Q: A loop tryptophan marks this site on bacterial Fe(2+)-requiring acireductone dioxygenase.

The target sequence is: MQAKYLTTDQPLSIDDISQQGILYDYILPHPTQYQSALDIWKQRRGYQSHDEVTLTPQTPNLTGIIETFYKEHLHTDDEARYILSGSGIFDVRSKQDEWMRISVQAGDLIIVPANTYHRFKLTEEKSITAVRLFKDNPSWVPVYRPQAINQE

The starting minibinder is: QRAREYLEELLAKLRANSRSDDSDYAQQLLYEVMEEAEEYGNEELLDFATFAMMSASYKEALERLIDFIEERLEENQ

Here is the predicted structure of the unmutated complex.
């Protein structure tokens, strides 16, 4: 996992993003080991279930999916993603409303807490498999930020 | 017309498979709906299916998609 402020390129440590409310862990992505670590996180955060999302260059409507996820938005539930393979980019607003770019790869668990503005895109690899963790009745319905469509 | 018949065929396919607990199959079915919506030029269905898949579990997304199609078919009666 690598993180930085977008406007200044200043590096951000795990402790820096934790002070902004972002939860992070590294869990070795071995098929027989990561589930028990995720179960601890499920118990800690109240997540009840999970599924897996795979995006590749062959995914139907990949362009529409990327465009939709890159619009700045928030949800009333946590966005909890554990990366099994590939890579992705989470841009997340700090408490001072600055973009933090958090690049994730296999083994990275990131939790963007509820009501935090963020956006997502793929790297040039254009491939990711992620475990999505969710509460009993998650609400990931986006609330889009006015004028955020024009920001990079 | 062709649009209604197409939606009815999609709905029948979704209902036949909506009770599966297999999340991989649910994801595959959602991708098939998106492919078919794109082929038929049904932008509204494509946008809704994409949104549902990304904003909910696959099982919940299928349920929302069925409701969406049913609502459209009822409105056109």
């Amino acid at each position: 996992m690598q993180a930085k402020y977008l406007t200044t390129d200043q590096p951000l440590s795990i402790d820096d993003i934790s002070q902004q409310g972002i939860l992070y862990d590294y869990i070795l992505p071995h098929p027989t080991q990561y589930q028990s670590a995720l179960d601890i996180w499920k118990q800690r955060r109240g997540y009840q279930s999970h599924d897996e999302v795979t995006l590749t260059p062959q995914t139907p409507n990949l362009t529409g999916i990327i465009e939709t996820f890159y619009k700045e938005h928030l949800h009333t539930d946590d966005e909890a993603r554990y990366i099994l393979s590939g890579s992705g980019i989470f841009d997340v607003r700090s408490k001072q409303d600055e973009w933090m770019r958090i690049s994730v790869q296999a083994g990275d668990l990131i939790i963007v807490p509820a009501n935090t503005y963020h956006r997502f895109k793929l790297t040039e690899e254009k491939s990711i498999t992620a475990v999505r963790l969710f509460k009993d009745n998650p609400s990931w319905v986006p609330v889009y930020r006015p004028q955020a469509i024009n920001q990079e | 017309q062709r649009a209604r018949e197409y939606l009815e065929e999609l709905l029948a396919k979704l209902r036949a498979n909506s009770r599966s607990d297999d999340s991989d199959y649910a994801q595959q079915l959602l991708y098939e709906v998106m492919e078919e919506a794109e082929e038929y030029g049904n932008e509204e269905l494509l946008d809704f299916a994409t949104f549902a898949m990304m904003s909910a579990s696959y099982k919940e997304a299928l349920e929302r998609l069925i409701d969406f199609i049913e609502e459209r078919l009822e409105e056109n009666q």

How do they meet?

A: Structures and outcomes here are all computed predictions, not measurements. The binder's second helix lies against target T59 and P60, and its third against target I65, F69 and that tryptophan, W140. The following loop and fourth helix reach target strand residues D51, V53, R132 and F134.

Q: What does S55D do in the binder's third helix?

A: It scores far below the start. The serine rested against target W140, and with aspartate no reliable pose emerges. A charge may be costly beside that ring.

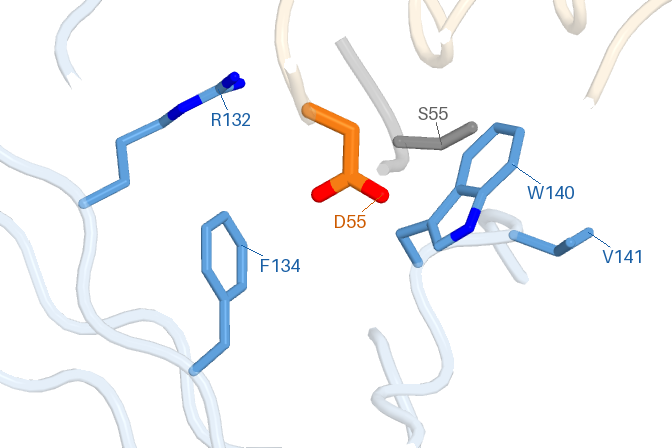
S55D is shown near target W140 and V141, with the old side chain gray, the new one orange and target residues blue. Each close-up shows one of several predicted models, with close polar atoms joined by dashes; some don't hold up in repeat predictions, and the text doesn't count them.

Q: And T50I, in the same helix?

A: Predicted binding is reduced. Threonine touched target I65 and hydrogen-bonded to N61. Isoleucine's side chain cannot make that bond, which may matter, though its placement is uncertain.

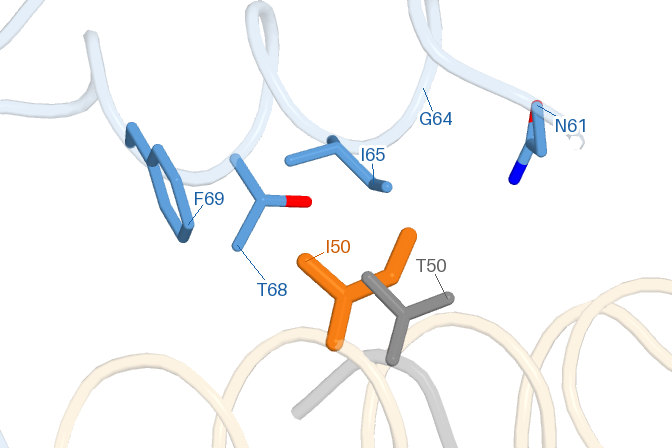
T50I is shown with target N61, I65 and T68.

Q: What about E38P+L46F+Y58H?

A: The design ranks worse, with no dependable pose. Binder E38 and L46 lay by target N61, and binder Y58 against target D51 and V53. Proline may disrupt the second helix, but no edit is isolated.

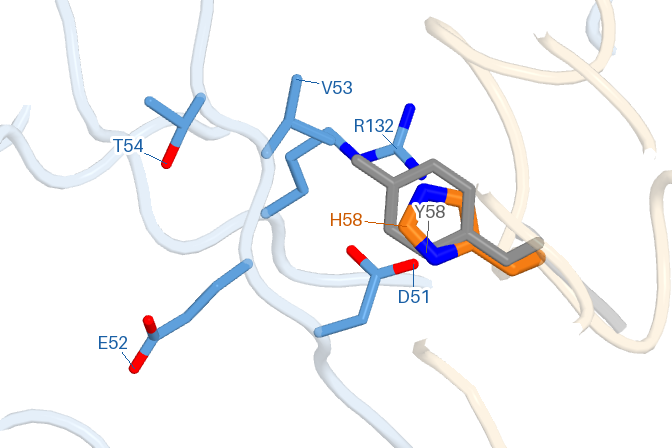
Y58H is shown with target D51, E52 and V53.

Q: How does Q27M+E35Y+L46F fare?

A: The modelled interaction gets weaker. Binder Q27 grazed the target strand around V53, while binder E35 and L46 met target P60 and N61. The more hydrophobic replacements cannot be placed reliably, leaving the cause unclear.

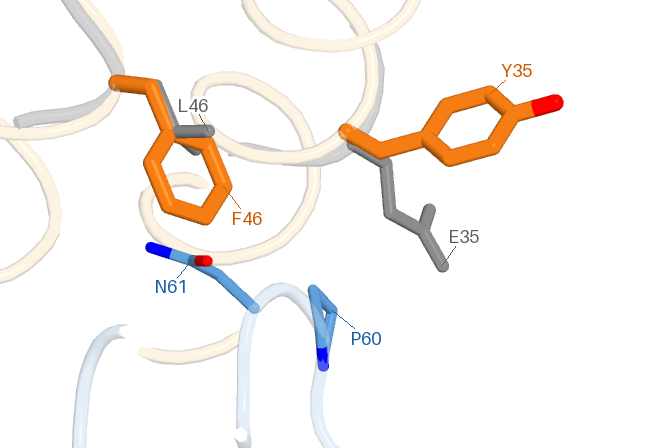
L46F and E35Y are overlaid on the earlier pose beside target P60 and N61.

Q: What happens with S57N, in the binder's loop?

A: It ranks far worse. Serine sat against target F134. A larger polar group may fit poorly there, though no trustworthy pose supports this.

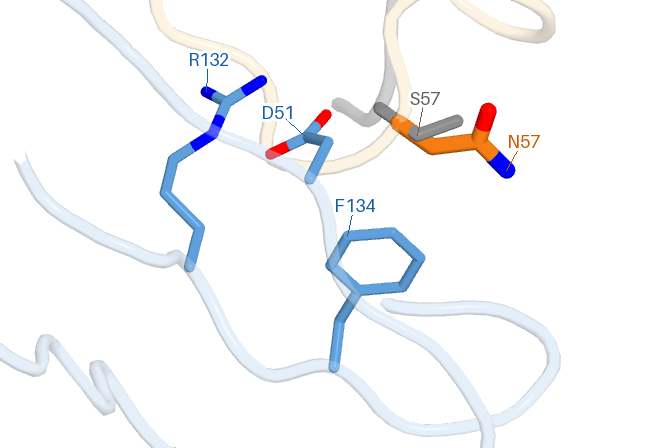
S57N is overlaid on the earlier pose near target R132 and F134.

Q: And Y58L, in the fourth helix?

A: It scores far above the start and becomes the current lead. Leucine keeps the backbone hydrogen bond to target D51 and the packing against D51 and V53. Tyrosine's bond to the target's E52 backbone goes, but binder S23 gains one. A compact hydrophobic side chain may seat better on this strand.

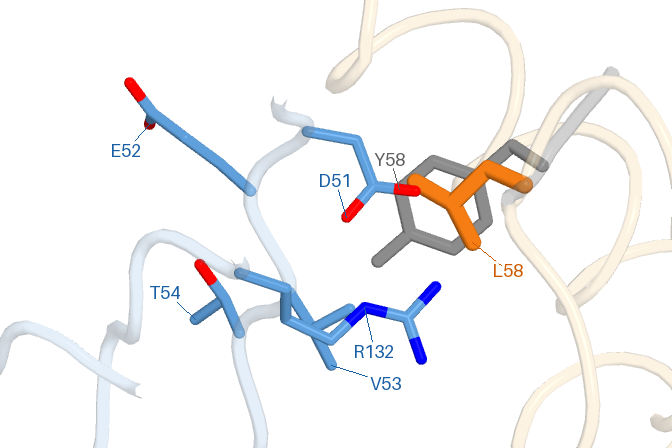
Y58L is shown against target D51, E52 and V53.

Q: What does M34I+L46Q+S57P do to that lead?

A: Predicted binding is greatly reduced. Binder residue 34 shifts from target P60 to N61 and I65, the glutamine only grazes target N61, and the proline adds target P138 to its F134 contact. Binder S23 and E38 lose hydrogen bonds to the target backbone, which may outweigh the new packing.

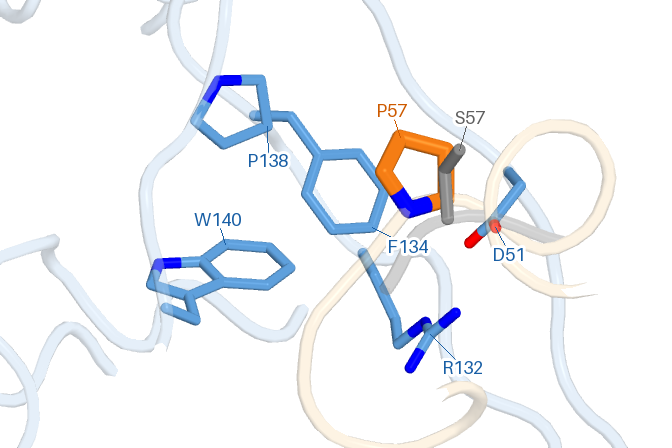
S57P is shown with target F134, P138 and W140.

Q: How about T50I+M53L+S55G?

A: Predicted binding is essentially unchanged, so the lead stays. Isoleucine trades the bond to target N61 for contact with T68, and leucine adds target V53 and F69. Glycine loses the backbone bond to target W140 and the V141 contact that serine makes in the lead. Gains and losses may cancel.

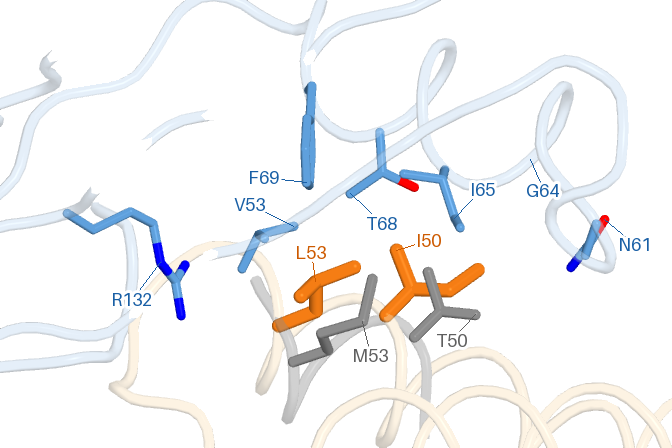
T50I and M53L are shown with target I65, T68 and F69.

Q: And M34P+E35K+L58G?

A: This scores far below the current lead, without a credible pose. Binder M34 and E35 both touched target P60. Proline probably distorts their helix, while glycine removes the side chain that covered target D51 and V53.

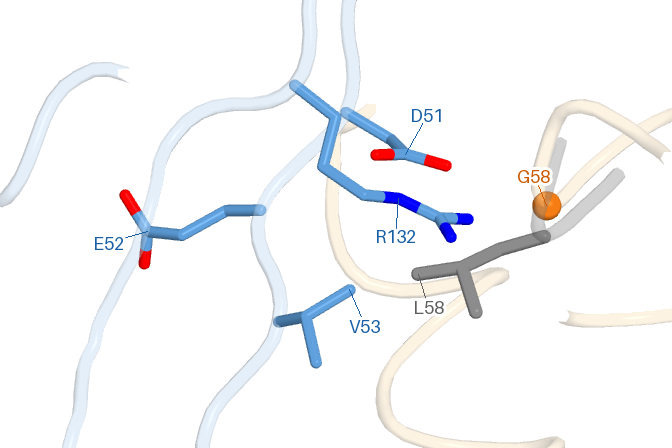
L58G is shown beside target D51 and V53.

Q: What comes of T50I+S57P+R72Q?

A: The modelled interaction gets stronger, and all three edits carry forward. Binder I50 gives up the bond to target N61 but lies against G64, I65 and T68. Binder P57 reaches beyond target F134 to P138 and W140, perhaps stiffening its loop against those rings. Binder residue 72 makes no lasting contact before or after. T50I ranks worse alone on the starting design, so context seems to matter.

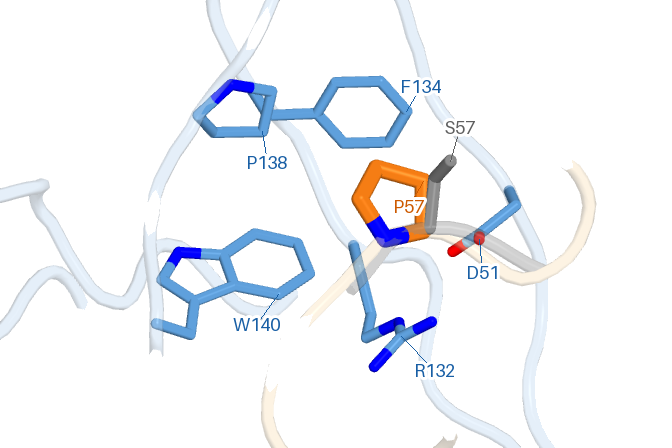
S57P is shown among target F134, P138 and W140.

Q: What about E35A+M54F+P57E?

A: It ranks far worse, and the pose changes. Alanine loses target P60, and glutamate loses the proline's contacts. Where methionine met target F69, H73 and P142, phenylalanine meets V53, L55, I65 and F69. Either its bulk or the loop's new charge could drive the shift.

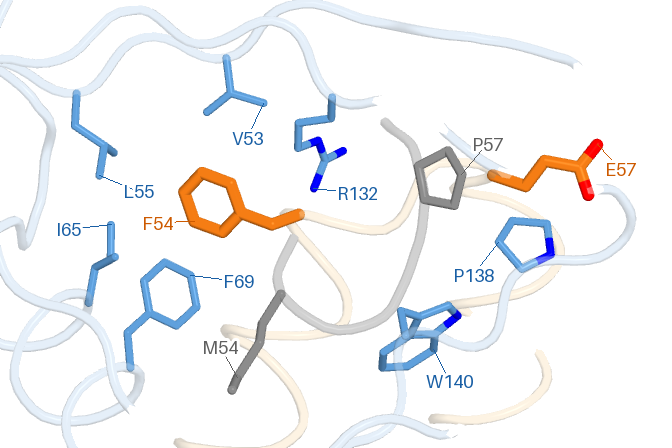
M54F and P57E are shown with target I65, F69 and W140.

Q: And L46R+A56M+L58V?

A: The modelled interaction gets much weaker. Methionine gains target W140, but arginine only brushes target N61. Valine keeps the backbone bond to target D51 yet loses the packing on D51 and V53, suggesting it is too short.

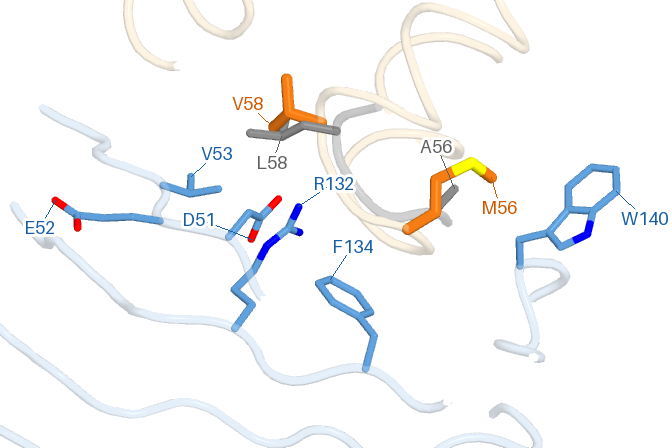
L58V and A56M are shown with target D51, V53 and W140.

Q: What does A52L do in the third helix?

A: It scores far below the current lead. Alanine had no stable contact, whereas leucine reaches target W140. However, binder S55 loses its backbone-to-backbone bond with that tryptophan and its contact with target V141. The added bulk seems to disturb this pairing, although another hydrogen bond forms.

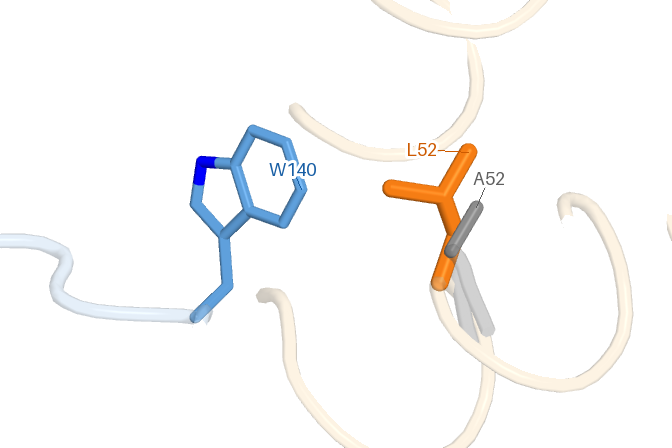
A52L is shown beside target W140.

Q: And S55G by itself?

A: Predicted binding is reduced. The backbone bond to target W140 survives, but contact with V141 goes. Glycine may also loosen the end of the helix.

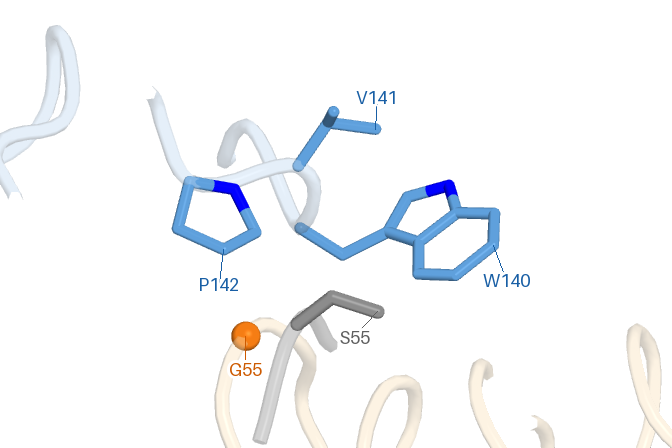
S55G is shown with target W140, V141 and P142.

Q: How does Q27D+M34I+M53L compare?

A: It ranks better and becomes the current lead. Binder L53 keeps the backbone bond to target R132 and adds packing on I65 and F69. Binder I34 touches target P60 as well as I65. Binder D27 retains target V53 and the bond to T54's backbone, with less packing. Fuller hydrophobic coverage plausibly helps, though no single edit can take the credit.

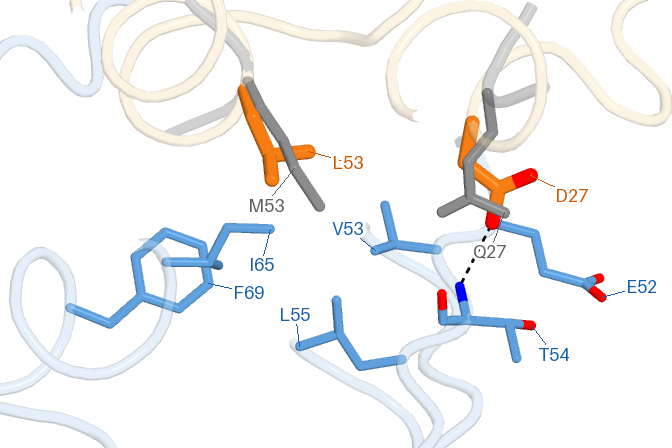
M53L and Q27D are shown with target V53, T54, I65 and F69.

Q: What does S55G do on this background?

A: The design scores below the current lead. Serine's backbone bond to target W140 disappears, and both this position and binder F51 lose target V141. Extra flexibility may again be responsible.

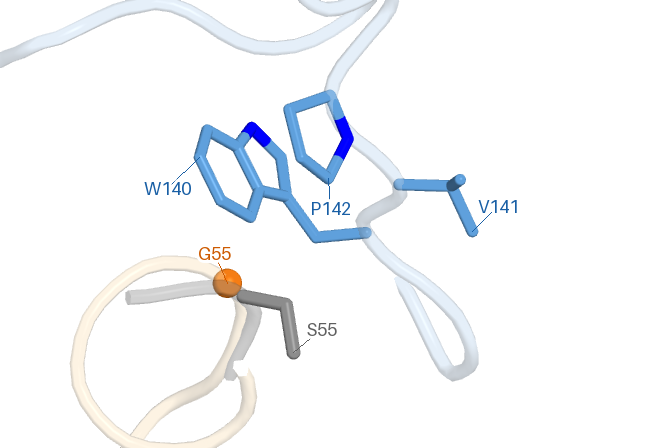
S55G is shown near target W140 and V141.

Q: Which design is best overall?

A: The one carrying Q27D+M34I+T50I+M53L+S57P+Y58L+R72Q ranks far better than the start and has a confidently predicted interface.

Its sequence is: QRAREYLEELLAKLRANSRSDDSDYADQLLYEVIEEAEEYGNEELLDFAIFALMSAPLKEALERLIDFIEEQLEENQ

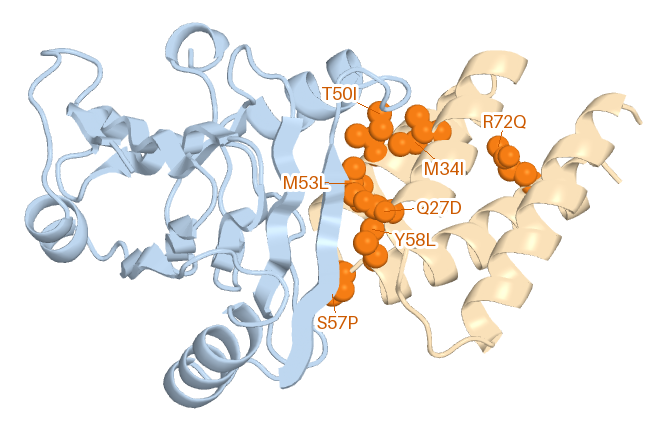
The whole complex shows the target in pale blue and the binder in pale orange, with side chains changed from the start as orange spheres.

Q: What does this target want from a binder?

A: The predictions most clearly favor leucine at binder position 58, against target D51 and V53. They also favor binder I34, I50 and L53 around target I65, and binder P57 against target F134, P138 and W140, although these are supported only in combinations.

Around them, the best model keeps binder Y31 on target T54 and P60, binder F51 and M54 on target P142, and backbone hydrogen bonds to target D51, R132 and W140.

Near that tryptophan, the predictions prefer small residues: alanine at binder position 52 and serine at 55. They disfavor bulk at 52, aspartate or glycine at 55 and asparagine at 57. With less certainty, they also argue against proline within the second helix and side chains shorter than leucine at 58.